# A nanobody against a YciI family protein

The target was a YciI family protein from Niveibacterium.

Target sequence: MFLILLDYVAPAAEIDRHVEAHRRHLAEQYAAGRLLLSGPQVPREGGVIIACVRAREEVEAVMLRDPFVVADVVRYRVIEFVARASHPALGSFIEAPTV

Starting nanobody, numbered sequentially along the chain: AVQLQASGGGFVQPGGSLRLSCAASGFTDSNGFQGWFRQAPGKEREFVSAIYIPGDTTYYADSVKGRFTISRDNSKNTVYLQMNSLRAEDTATYYCAAMNPSRNSLGGTEMYWGQGTQVTVSS

Backbone model:
């Protein structure tokens, strides 16, 4: 599992120019089964994305297509974590450990 | 310092071909993406293609799949973009870029941009 923390590095007006394209990009990634959850931070200084892919390479491949990254209006960090526990409703979305 | 030098742009007719080159220098870490982005006048910059180092896994925007091929020459630290069946909508400034893990922050990623090379597809 991967946590992606986006920080805005441009004015809100510049970020807003790319919001719709960013949401379309996320919709494609959700449809491909790569994302679990995402949303803006509170206060709105960036975003949070939780990815259910196997490796950091796959996270970076997702981010290459993100209009915020392409427009150079965000910086981001990628943190890998082990999903040791989850809400039971999320079980089908959590990648099972490899045996 | 990381430097990315793009070359190989030019004028072609629709259906023609071009090969772009991106020479990289100044990298101290090998893992990450090198690739191509493009920006047409009055439009937003968009992803075109990238290759992951190591392993050479390739990625393409849907608009270029089947027409563009990305490849790498490890001995020259150079990435190539072969562009075939070019269309008017491929007209843009093409930027070489690299995306590598940051040494300055835990889990961070650094994005490096090269100078653009112009590709013009016109009758």
């Amino acid at each position: 599992m991967f946590l992606i923390l986006l920080d805005y590095v441009a004015p809100a007006a510049e970020i807003d120019r790319h919001v719709e394209a960013h949401r379309r990009h996320l919709a494609e990634q959700y449809a491909a089964g790569r994302l679990l959850l995402s949303g803006p931070q509170v206060p709105r200084e960036g975003g949070v994305i939780i990815a259910c892919v196997r490796a950091r390479e796959e996270v970076e491949a997702v981010m290459l297509r993100d209009p915020f990254v392409v427009a150079d209006v965000v910086r981001y960090r990628v943190i890998e974590f082990v999903a040791r526990a989850s809400h039971p409703a999320l079980g089908s979305f959590i990648e099972a450990p490899t045996v | 310092a990381v430097q990315l030098q793009a070359s190989g742009g030019g004028f072609v007719q629709p259906g023609g071909s071009l090969r772009l080159s991106c020479a990289a220098s100044g990298f101290t870490d090998s893992n990450g993406f090198q690739g191509w982005f493009r920006q047409a006048p009055g439009k937003e910059r968009e992803f075109v293609s990238a290759i992951y180092i190591p392993g050479d896994t390739t990625y393409y925007a849907d608009s270029v799949k089947g027409r563009f091929t990305i490849s790498r020459d490890n001995s020259k630290n150079t990435v190539y973009l072969q562009m075939n069946s070019l269309r008017a909508e491929d007209t843009a400034t093409y930027y070489c870029a690299a995306m590598n893990p940051s040494r300055n922050s835990l889990g961070g990623t650094e994005m490096y941009w090269g100078q653009g090379t112009q590709v013009t597809v016109s009758s």

Every structure and outcome here came from prediction, not from experiment.

## CDR2 and CDR3 around target R56, E57 and E60

The first variant changed Y to K at position 52 in CDR2, where the tyrosine lay against target E57. All told, it was predicted to bind far more weakly. No reliable pose emerged, which suggested that a charge complementary to E57 could not replace the ring.

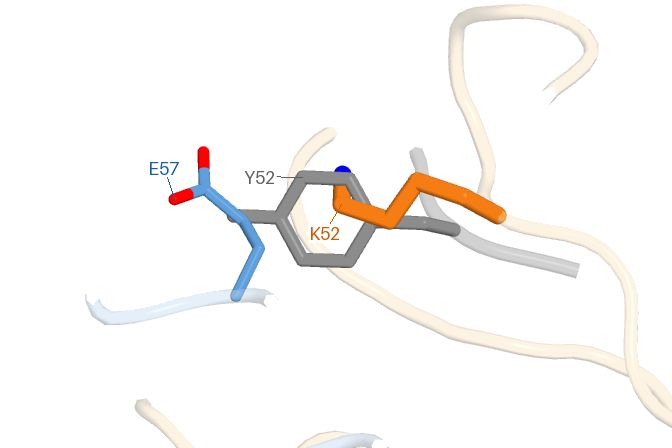
Y to K at position 52 beside target E57, with the old side chain gray, the new one orange and the target blue. Throughout, dashed lines are the polar contacts of just the one model drawn; the text counts only contacts that most of the models share.

Next came P to Y at position 101, a CDR3 site with no consistent target contact. The change strengthened predicted binding and entered the working design. The tyrosine rested against target R56 and E60, probably giving those long helical side chains a broad surface to lie on.

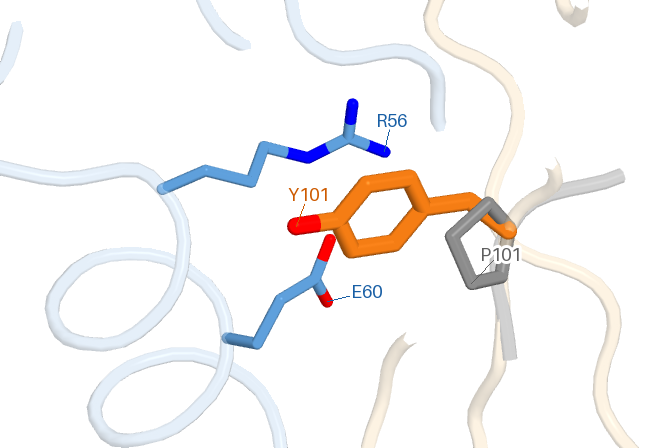
P to Y at position 101, with target R56 and E60.

G to P at position 108 replaced a CDR3 glycine that only grazed target R56, Y76 and R77. Applied to the working design, it favored modelled binding and was kept. The proline packed against R77, although binder G107 and T109 lost hydrogen bonds. A stiffer loop may have outweighed that loss.

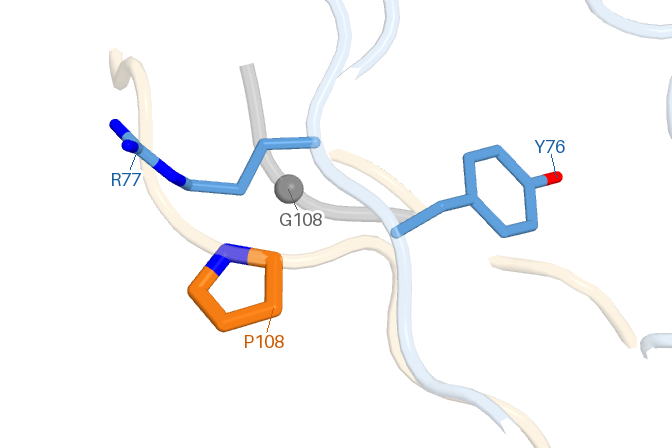
G to P at position 108, with target Y76 and R77.

Y to S at position 52 removed a ring that now touched target E60 as well as E57. In the prediction, this seemed highly unfavorable to binding. Serine scarcely reached E57, so side-chain bulk probably mattered here.

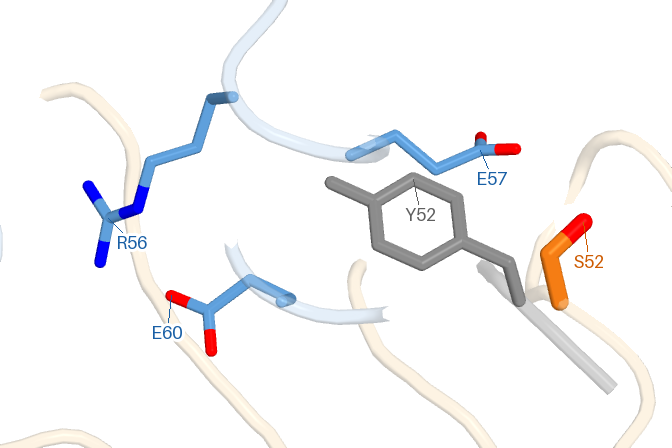
Y to S at position 52, with target R56, E57 and E60.

## CDR1, CDR3 and the helical face around target L64

M to L at position 99 altered a CDR3 residue that lay on target L64 and V69. With leucine in place, the binder was predicted to underperform the working design. Leucine kept L64 but exchanged V69 for E60, perhaps a poorer partner for a branched hydrocarbon.

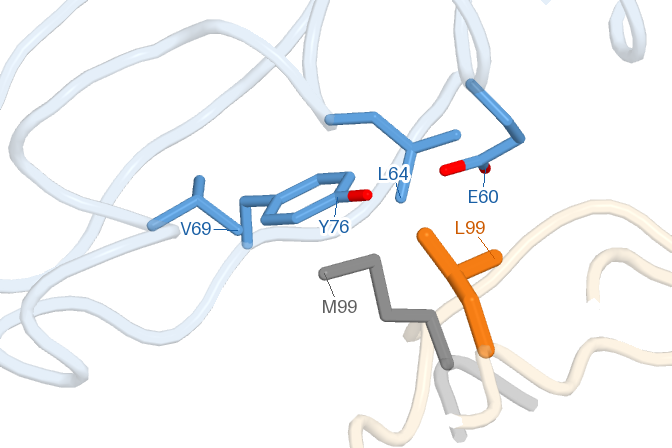
M to L at position 99, with target E60, L64, V69 and Y76.

S to G at position 30 involved a CDR1 residue with no stable hold on the target. This variant was predicted to bind about as before and was not adopted. Glycine made no lasting contact either, which probably explained the indifference.

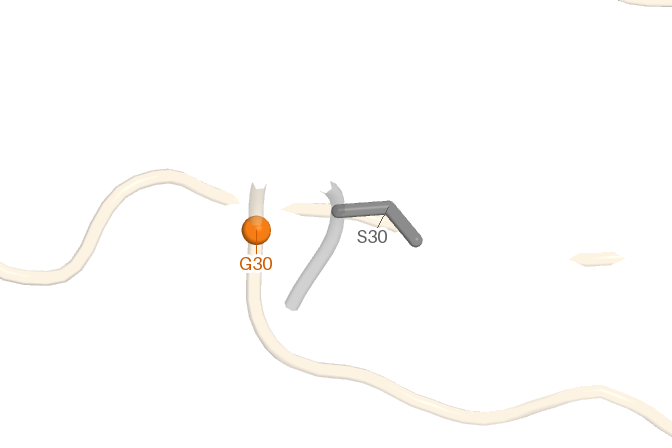
S to G at position 30, with no target residue near enough to draw.

Y to P at position 101 restored the original residue, removing the ring from target R56 and E60. The reversal weakened computed binding. Proline touched E60 but not R56, supporting the idea that tyrosine helped by spanning both.

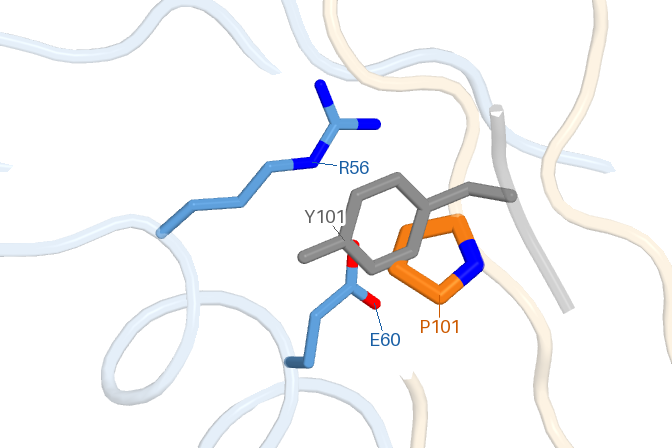
Y to P at position 101, with target R56 and E60.

One variant combined F to K at position 33, Y to E at position 101 and G to W at position 107. In CDR1, F33 had covered target E60, A61 and L64; in CDR3, Y101 had met R56 and E60, and G107 had brushed R77. Together, the changes strongly disfavored predicted binding. The binder could not be placed with confidence. A charge beside hydrophobic L64 was a plausible cause, but no change was tested alone.

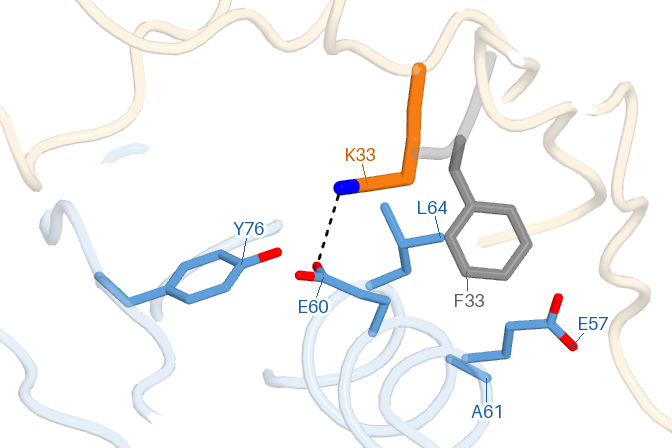
F to K at position 33, with target E60, A61 and L64 among its neighbors.

Another combined F to W at position 33, Y to R at position 52 and T to F at position 109. F33 and Y52 had lain along the target helix between E57 and L64, while T109 in CDR3 had held target Y76 by packing and a backbone hydrogen bond. The set appeared very unfavorable to modelled binding. It gave no dependable pose, perhaps through crowding by the larger rings, loss of Y52, or both.

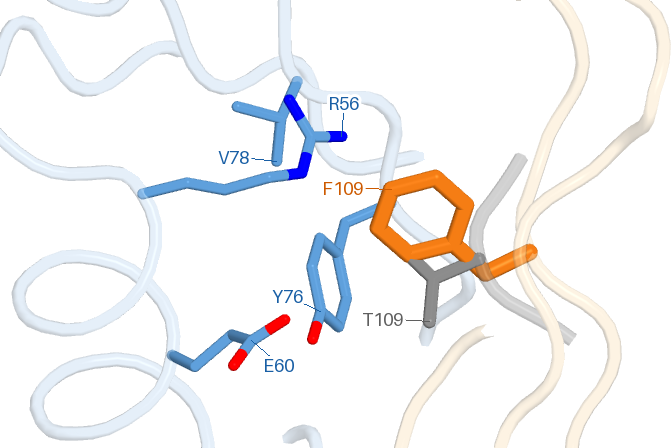
T to F at position 109, with target R56, E60, Y76 and V78.

## The target strand and the neighboring helix

M to L at position 99 was then joined by N to E at position 100 and L to N at position 106, all in CDR3. M99 had touched target L64 and V69, N100 had no regular partner, and the backbone of L106 had hydrogen-bonded to target R77. With all three in place, the binder roughly matched the working design in predicted binding and was set aside. L99 again met E60 and L64, E100 remained free, and N106 lay against target I79 and hydrogen-bonded to the backbone of E80. That strand contact may have offset the leucine's cost.

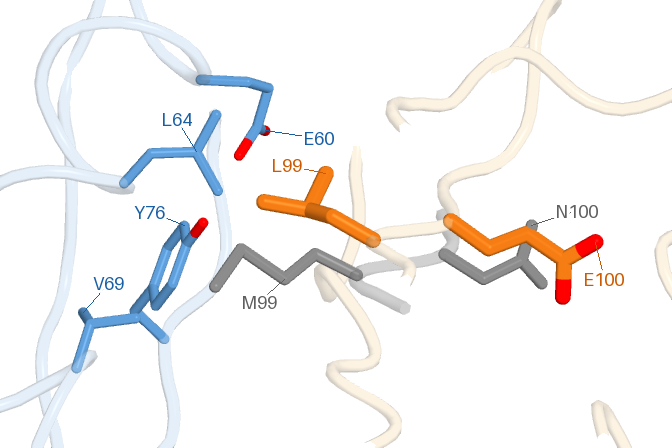
M to L at position 99 and N to E at position 100, with target E60, L64, V69 and Y76.

The next variant carried A to G at position 50, Y to V at position 52 and L to F at position 106. In CDR2, A50 had touched target L64 and Y52 had touched E57 and E60, while L106 had its backbone bond to R77. Overall, this variant was expected to bind much more weakly. Its pose was too uncertain to read, though the earlier results made the loss of Y52 a likely contributor.

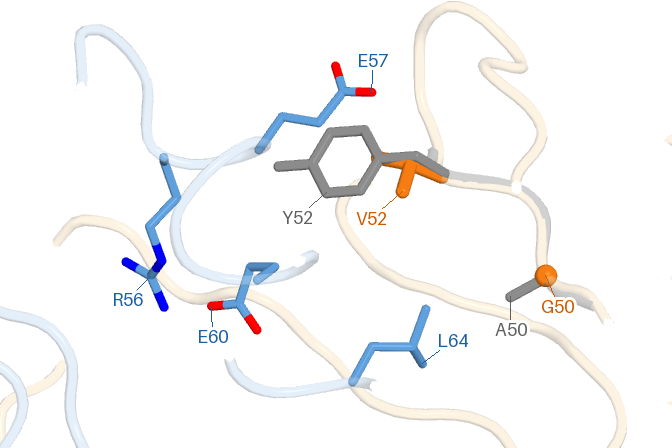
Y to V at position 52 and A to G at position 50, laid onto the earlier design's pose, with target R56, E57, E60 and L64.

S to G at position 30 was then combined with Q to I at position 34 and L to N at position 106. Neither CDR1 residue had steadily engaged the target, whereas the L106 backbone had bonded to target R77. The trio strengthened predicted binding and became the working design. N106 again found target I79 and the E80 backbone, binder S105 gained a backbone hydrogen bond to R56, and binder M99 reached M63. G30 and I34 made no steady contact. The asparagine may have anchored CDR3, or the isoleucine may have acted indirectly; their contributions were not separated.

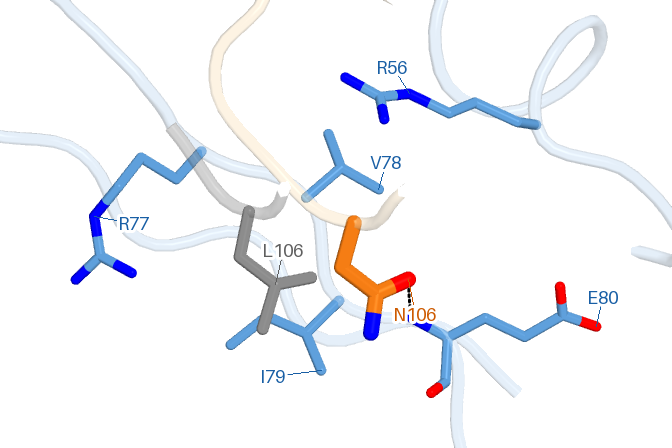
L to N at position 106, with target R56 and R77 through E80.

## CDR3 and CDR2 across helix and strand

M to L at position 99 was tried again, with the methionine now lying on target M63 and L64. Applied to this working design, it was essentially neutral for computed binding and was not kept. Leucine retained only L64. This time there was no V69 contact to lose, which might explain the milder result.

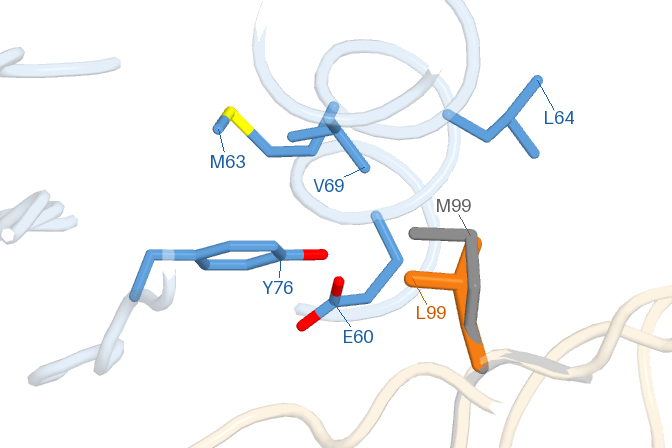
M to L at position 99, with target E60, M63, L64, V69 and Y76.

Y to F at position 52 came with Y to R at position 101 and T to S at position 109. Y52 had touched target E57, Y101 had spanned R56 and E60, and T109 had hydrogen-bonded to R56, E60 and the Y76 backbone. The combination seemed unfavorable to predicted binding. F52 still packed against the helix. R101 formed a salt bridge with E60 but sat near the like charge of R56, and S109 kept only Y76. Repulsion or the lost hydrogen bonds could have been responsible.

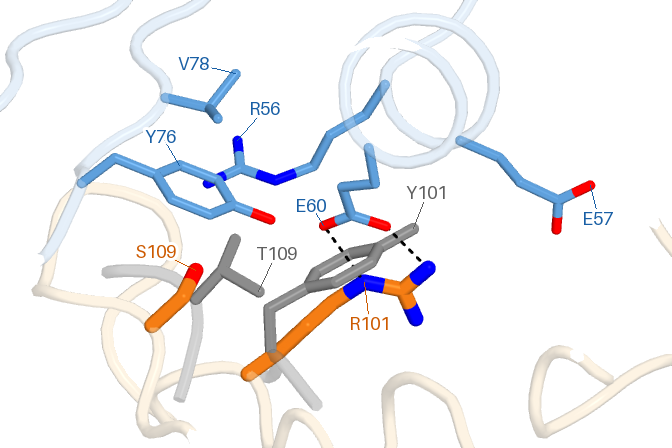
T to S at position 109 and Y to R at position 101, with target R56, E60 and Y76 among their neighbors.

Y to S at position 52 was combined with N to D at position 106 and G to A at position 107. Y52 had met target E57, N106 had held I79 and E80, and the G107 backbone had bonded to R56 and V78. With these changes, the binder was predicted to fall short of the working design. D106 made a salt bridge with R77, but S52 and A107 only skimmed the target. One ion pair apparently did not repay the lost packing and backbone bonds.

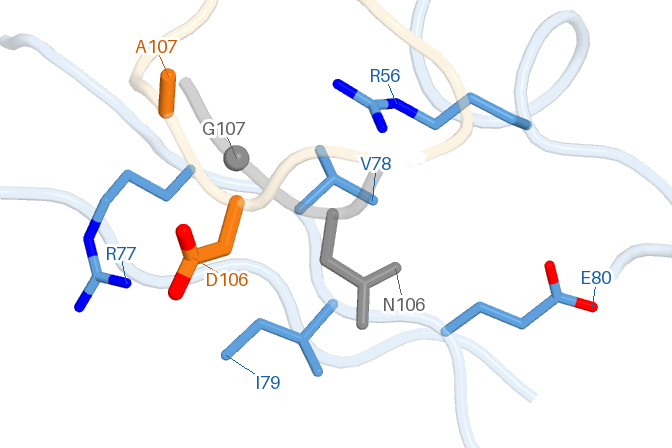
N to D at position 106 and G to A at position 107, with target R56 and R77 through E80.

Y to P at position 101 came with N to Q at position 106 and P to S at position 108. Y101 had covered target R56 and E60, N106 had held I79 and E80, and P108 now only grazed R56, Y76 and R77. All told, the variant was predicted to bind far more weakly. P101 kept only E60, while Q106 and S108 made glancing contacts. Loosening CDR3 from helix and strand together probably compounded the damage.

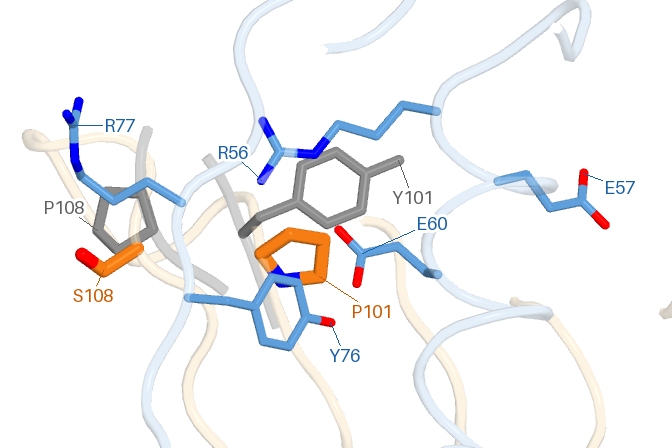
Y to P at position 101 and P to S at position 108, with target R56, E57, E60, Y76 and R77.

## The whole interface

The best design carried S to G at position 30, Q to I at position 34, P to Y at position 101, L to N at position 106 and G to P at position 108. It was predicted to bind far better than the start, with a confidently modelled interface.

Final sequence: AVQLQASGGGFVQPGGSLRLSCAASGFTDGNGFIGWFRQAPGKEREFVSAIYIPGDTTYYADSVKGRFTISRDNSKNTVYLQMNSLRAEDTATYYCAAMNYSRNSNGPTEMYWGQGTQVTVSS

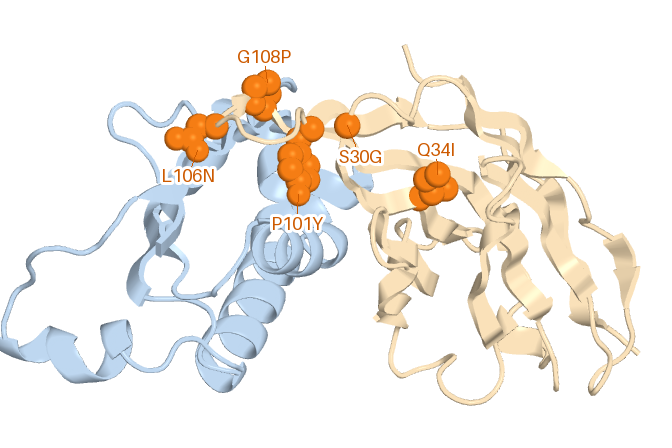
The final complex, with the target pale blue, the binder pale orange and side chains that differ from the start as orange spheres.

The predictions favored a binder that covered target L64, V69 and V70 with nonpolar side chains, here F33, F37, F47, A50, M99 and M111. Around them, binder E44 paired with target R17, Y59 hydrogen-bonded to E57, and R45 and Y60 bonded to V70 and R65, although those four binder positions were never varied.

Against target R56, E57 and E60, the preference was for aromatic rings, with tyrosine at binder positions 52 and 101. Along the strand from target Y76 to E80, the favored CDR3 had proline at 108 and hydrogen bonds from N106, G107 and T109, three positions tested only in combinations. Leucine at 99 was at best neutral. The predictions argued against small or positively charged residues at 52 and proline at 101, and no variant that introduced a charge improved modelled binding, even when it formed a salt bridge.